Side-Chain Replacements in a Minibinder for a MarR Family Repressor

The target is a MarR family 2-MHQ and catechol resistance regulon transcriptional repressor from Microbacteriaceae: MLRFIHAVAQEGAAELREFGLTPAQYQLLVQVGRRPGVAQWQLVEAFGVTKGNVSQLVKRLEQAGLVERARVKASDELSLTDSGRALLERVMPAHDEFMDRQFAALDRGELDTLMRLIMRLARP

The starting design is a minibinder of 75 residues: SRERREAVEADVGTVFFPLAWVWEKQKMRRRIAKERGIPPESEEKIKLTLEERLEIFGKAQKLEAILLRLYRRLQ

Co-folded model of the target and the binder:
């Protein structure tokens, strides 16, 4: 089990590195894509417990031309540039294939049954 | 120990997100197939837009959080 979890994490990070991204950068880029105009403080709130310096990550993505910033009232609002969108259009399908491979031993019915049972246990 | 428990939970999270992703993607494709009259055997061939992938990502994050809370409750 531990070797599987470690291999999944390492293989996923290695794939993202081929696109010039760390896992944290990828996650932030996706969050900006999901929420055009998201305020930077909203991203800090989302990452504050488990992630590094969101401000530094935003600056790196901005310097790479993937994210753009606009000042709206007292806060910076973020959105993807055309280059940021184009990068996500390449990386998300590749990462999707990686995730599919991790569960290739389960067919759709088996996955469906597994998740249905888990969600029944998760009910309040 | 608390540090050991937290390390195990972080490791489990690296598997929960891909699991959540594949499940939410399957649900998204099932919904699209139903809307377009595409037969079930062709669901896996449905091409997803960037916007649909972004939506799946958000849903997968929420499901990952549910899986982590369940894992903690069962400890």

The site is a helical surface of the target, met mainly by binder helices 1 and 3. Helix 1 runs from target Ile5 and Ala9 across the hydrophobic target residues Met99, Phe103, Leu111 and Met115, with the acidic target Asp96 and Asp100 alongside. Helix 3 reaches from target Leu88, past target Val30 and Arg34, to target Ala122. Helix 2 offers glutamates to target Arg108.

All structures and binding effects here are computed rather than measured, and they may be mistaken. Each variant is made from, and compared with, the working design, meaning the best so far.

The first variant is Thr14→Val + Leu50→Asp, and as far as predicted binding goes, it is neutral. In helix 1, valine keeps the threonine's contact with target Ala9 and adds target Val8. In helix 3, Leu50 lies against target Arg85, Leu88 and Glu89, whereas aspartate gives up that packing and brings a like charge near target Glu89. A gain may offset a loss, or neither may matter much. The starting design stays.

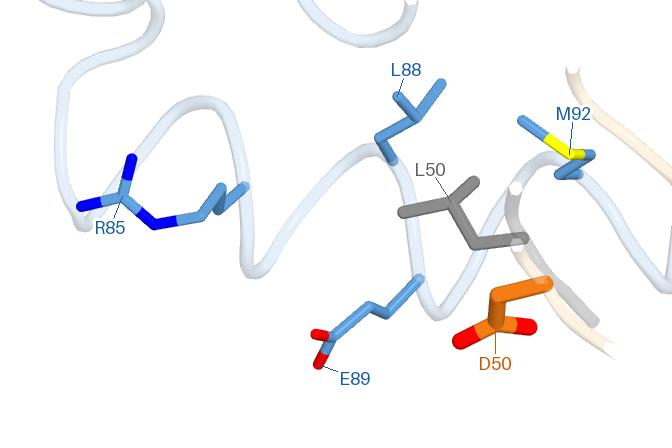
Leu50→Asp, with the old side chain in gray, the new one in orange, and target Arg85, Leu88, Glu89 and Met92 in blue. Dashes in these pictures mark polar contacts in a single prediction; a bond that most other predictions lack is treated as absent in the text.

Thr14→Tyr leaves predicted affinity as it is. The larger side chain reaches target Ile5 as well as Ala9, but covering more of this patch brings no evident benefit, and threonine is retained.

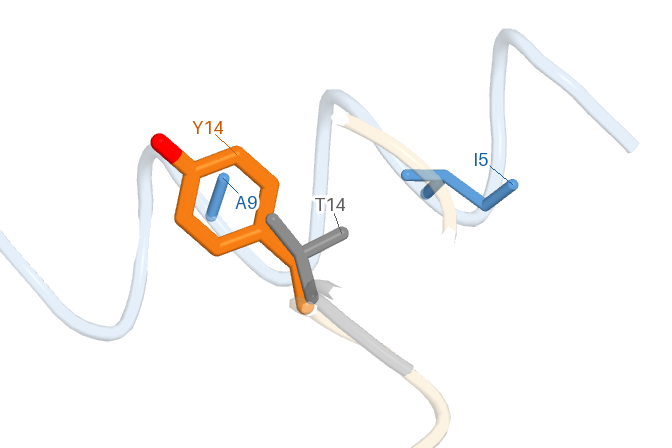
Thr14→Tyr beside target Ile5 and Ala9.

Leu19→Met + Gln61→Leu amounts to a non-event for modelled binding. In helix 1, methionine meets target Phe103 and Met115 just as leucine does. In helix 3, Leu61 cannot make the glutamine's hydrogen bond to target Gln31 and only grazes the surface, which suggests that the bond is dispensable. Neither replacement is kept.

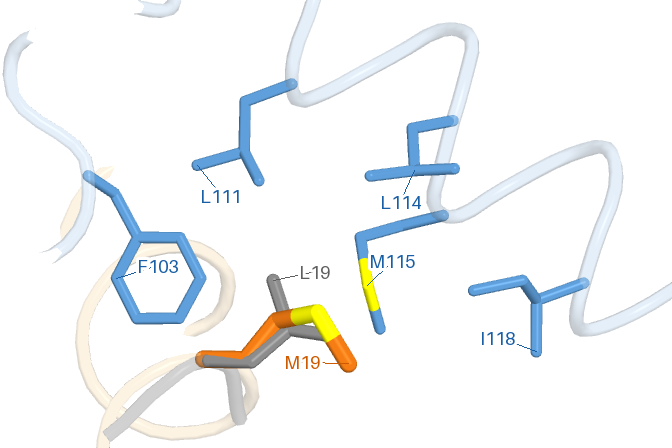
Leu19→Met among target Phe103, Leu111, Leu114, Met115 and Ile118.

Set against the working design, Arg30→Pro + Arg73→Gln is expected to bind about the same. Arg30, in helix 1, forms a salt bridge with target Asp112 but also sits near the positive target Arg108, so its removal may cancel an attraction and a repulsion together. Arg73, late in helix 3, donates a hydrogen bond to the backbone of target Leu121. Neither new residue holds a lasting contact, and both arginines stay.

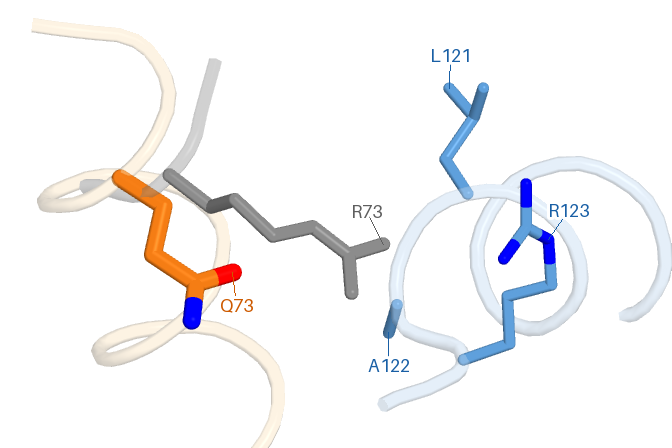
Arg73→Gln near target Leu121, Ala122 and Arg123.

With Ile66→Met, the complex is predicted to form about as readily as before. This helix 3 position rests on target Met119, and the longer methionine extends to target Ala122 too. The extra reach appears to be worth little, and the working design is unchanged.

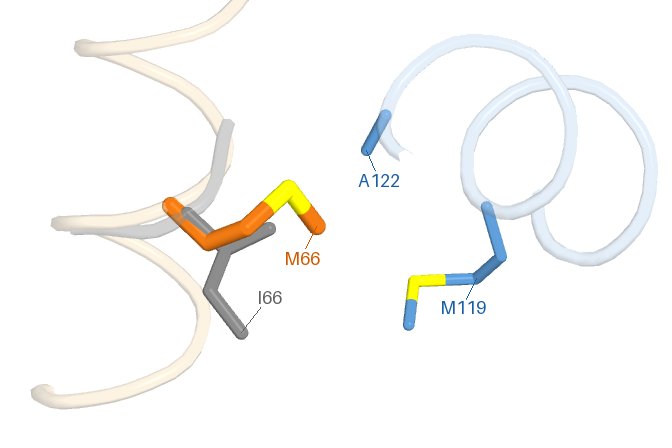
Ile66→Met with target Met119 and Ala122.

For computed binding, Asp11→Gly + Arg73→Glu is neutral. Glycine removes most of the contact that Asp11, in helix 1, makes with target Ile5, and glutamate loses the hydrogen bond to target Leu121. Even a charge reversal at position 73 is thus tolerated in this pairing, though the variant is not adopted.

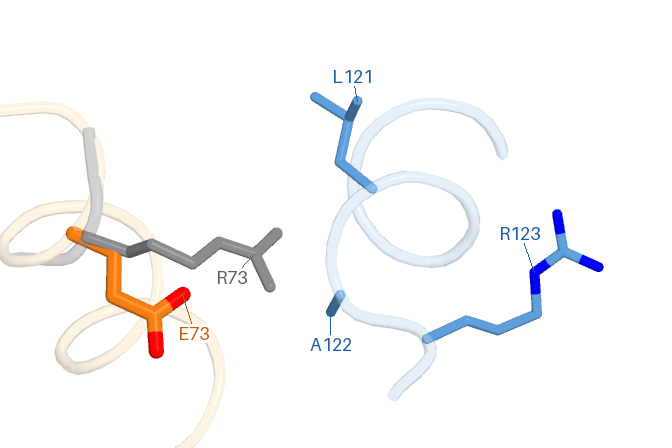
Arg73→Glu near target Leu121, Ala122 and Arg123.

Phe57→Met + Leu63→Phe greatly weakens predicted affinity. Both positions are in helix 3. The ring of Phe57 lies against target Gln27, Val30, Arg34 and Met92, of which methionine retains only Val30 and Met92. Leu63 spans target Met115 and Met119, while phenylalanine meets only the latter. Losing a broad, rigid ring at one position or fitting one poorly at the other could explain the result, but this rejected variant cannot separate the two.

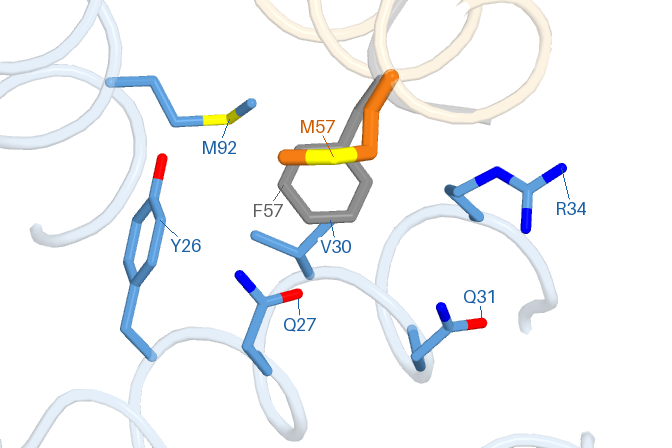
Phe57→Met among target Tyr26, Gln27, Val30, Gln31, Arg34 and Met92.

Glu44→Ala makes no real difference to modelled binding. Alanine gives up both packing and a salt bridge with target Arg108. The neighbouring Glu43 in binder helix 2 also pairs with that arginine, so Glu44 may be redundant. With nothing gained, the glutamate remains.

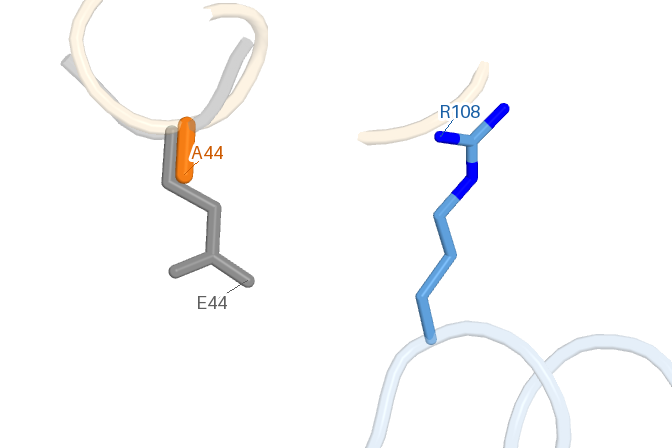
Glu44→Ala opposite target Arg108.

The Phe57→Tyr variant and the working design are predicted to bind about equally well. Tyrosine loses the contact with target Gln27 but preserves those with target Val30, Arg34 and Met92. An aromatic ring of similar size seems to do the same job, and phenylalanine is retained.

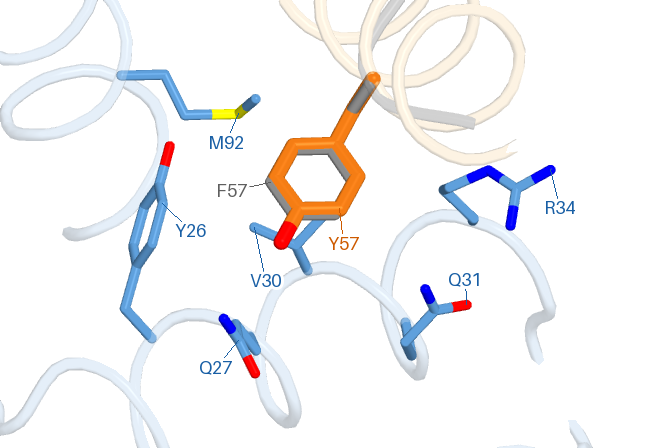
Phe57→Tyr among target Tyr26, Gln27, Val30, Gln31, Arg34 and Met92.

With Leu19→Met + Phe57→Met, the complex is expected to form less readily. Met19 again preserves the contacts with target Phe103 and Met115. Met57 this time meets target Tyr26, Val30 and Arg34, losing target Gln27 and Met92. Since Met19 is tolerated in an earlier pairing and both variants with Met57 fare worse, loss of the aromatic ring is the likelier cause. The variant is discarded.

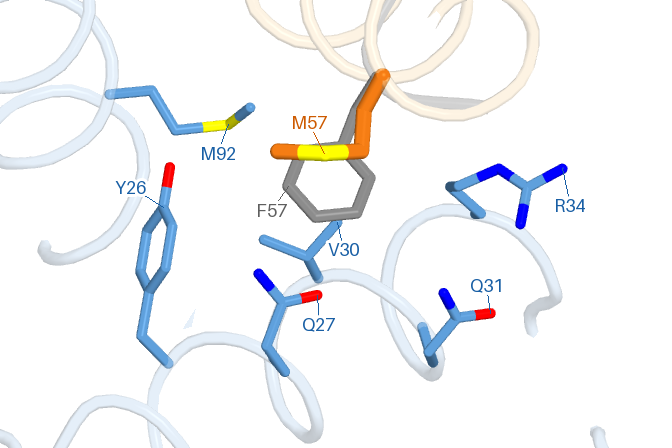
Phe57→Met in this variant, with target Tyr26, Gln27, Val30, Gln31, Arg34 and Met92.

Arg53→Tyr + Phe57→Trp is beneficial as far as predicted binding goes. Arg53, in helix 3, lies along target Met92 and Pro93 and forms a salt bridge with target Asp96. Tyrosine keeps that packing, and both touches the aspartate and donates a hydrogen bond to it. One turn along, tryptophan holds target Gln27, Val30 and Arg34 and exchanges target Met92 for Tyr26. Broad, stiff rings plausibly cover this stretch better, although neither replacement can be credited alone. Both enter the working design.

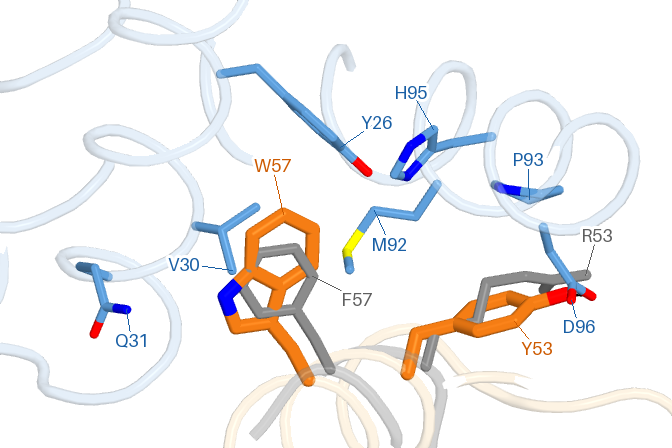
Arg53→Tyr + Phe57→Trp with target Tyr26, Val30, Gln31, Met92, Pro93, His95 and Asp96.

On this new background, Asp11→Glu + Leu67→Met leaves computed affinity essentially unchanged. Asp11 now only brushes target Ile5, and glutamate makes similarly faint contact with target Ile5 and His6. In helix 3, methionine settles against target Ile118, which leucine scarcely reaches. The closer contact yields no clear advantage, and neither replacement is carried forward.

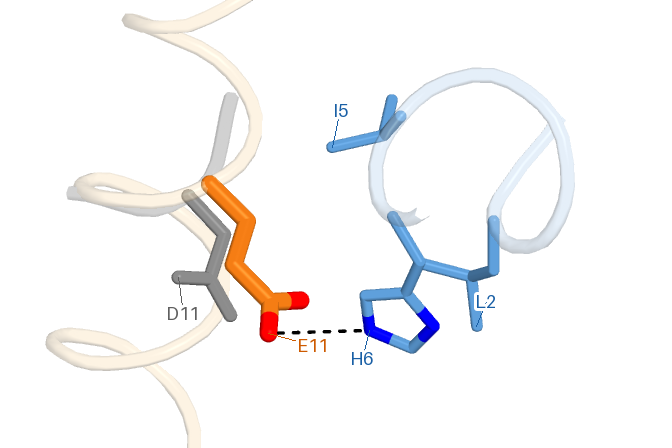
Asp11→Glu near target Leu2, Ile5 and His6.

Pro18→Ala is a gain for predicted binding. Both residues meet target Met99 and Phe103, so the contacts at this position do not explain it. Proline lacks a backbone amide hydrogen and tends to distort helices, and alanine may let helix 1 sit more comfortably on the target. Consistent with this, contacts appear along the helix: Asp11 with target Ala9, Val15 with target Val8, and Trp23 with target Leu111. Ala18 joins Tyr53 and Trp57 in the working design.

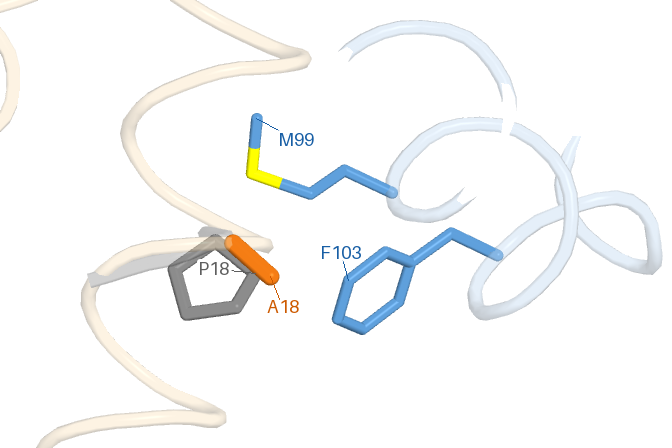
Pro18→Ala against target Met99 and Phe103.

Compared with that design, Thr14→Ala is expected to bind about the same. Alanine still touches target Ala9. Taken with the valine and tyrosine variants, this suggests that position 14 accepts a wide range of sizes and has no need of a hydroxyl. Threonine stays.

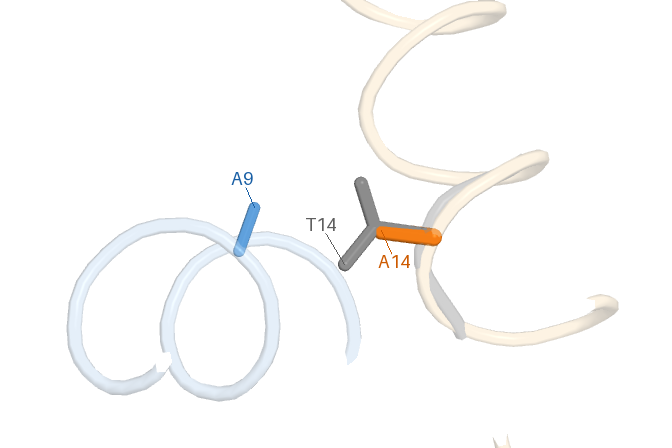
Thr14→Ala beside target Ala9.

With Lys25→Tyr + Leu50→Glu, the complex is predicted to form far less readily. Lys25, in helix 1, makes salt bridges to target Asp96 and Asp100, and Leu50 rests against target Leu88 and Glu89. Neither new side chain engages the target consistently, and binder Trp21 also loses its hydrogen bond to target Asp96 and its contact with target Met92. Because aspartate at position 50 is tolerated in an earlier variant, removing the positive charge from the acidic patch is the stronger suspect, though it is not tested alone. The variant is rejected.

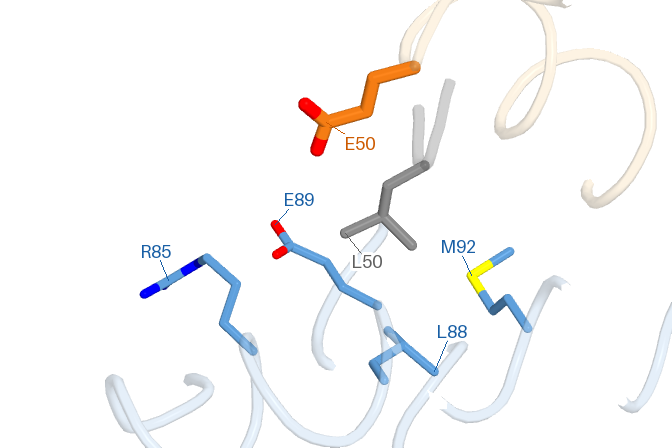
Leu50→Glu near target Arg85, Leu88, Glu89 and Met92.

In terms of modelled binding, Arg73→Leu is neutral. The hydrogen bond to the backbone of target Leu121 disappears, as does the contact of binder Leu70 with that residue. Neither seems to contribute much, and the working design stands.

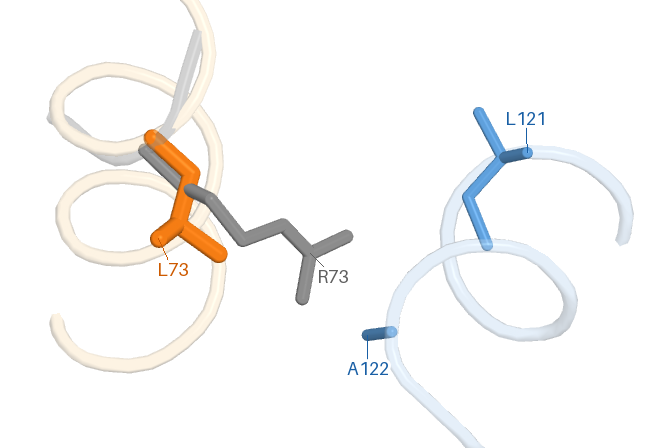
Arg73→Leu near target Leu121 and Ala122.

Arg73→Tyr leaves predicted affinity where it is. Tyrosine finds no stable partner in place of the arginine's hydrogen bond, and binder Leu70 loses touch with both target Leu121 and Ala122. This end of helix 3 appears peripheral to binding, and the replacement is not kept.

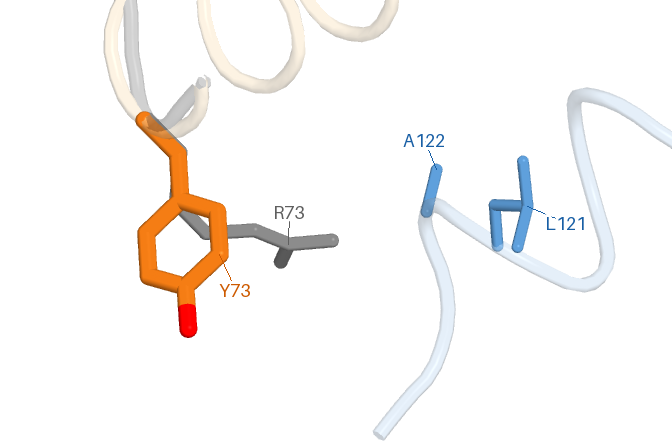
Arg73→Tyr near target Leu121 and Ala122.

The best design overall carries Pro18→Ala + Arg53→Tyr + Phe57→Trp. It is predicted to bind far better than the starting design, and its interface is modelled with confidence.

Its sequence is: SRERREAVEADVGTVFFALAWVWEKQKMRRRIAKERGIPPESEEKIKLTLEEYLEIWGKAQKLEAILLRLYRRLQ

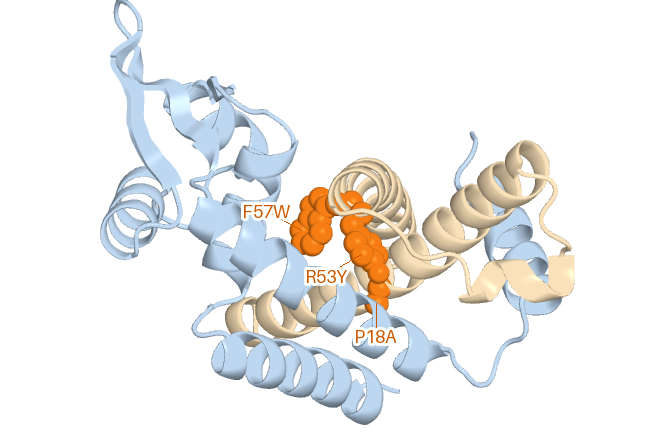
The whole final complex, with the target in pale blue, the binder in pale orange, and the side chains of binder Ala18, Tyr53 and Trp57 as orange spheres.

For this target, the predictions favor aromatic side chains on helix 3. The best combination tried places tyrosine at position 53, over target Met92 and Pro93 and hydrogen-bonded to target Asp96, and tryptophan at position 57, against target Tyr26, Gln27, Val30 and Arg34. On helix 1 they favor alanine over proline at position 18, within a hydrophobic face that covers target Met99, Phe103, Leu111 and Met115. They also appear to favor a positive side chain at position 25, facing target Asp96 and Asp100, with binder Trp21 hydrogen-bonding nearby.

The changes to avoid are those found in the variants predicted to bind more weakly: methionine in place of the ring at position 57, especially together with phenylalanine at 63, and the loss of Lys25 together with glutamate at 50. Binder positions 11, 14, 30, 44, 61, 66, 67 and 73 tolerate the replacements tried, but adding or removing contacts there does little to predicted affinity.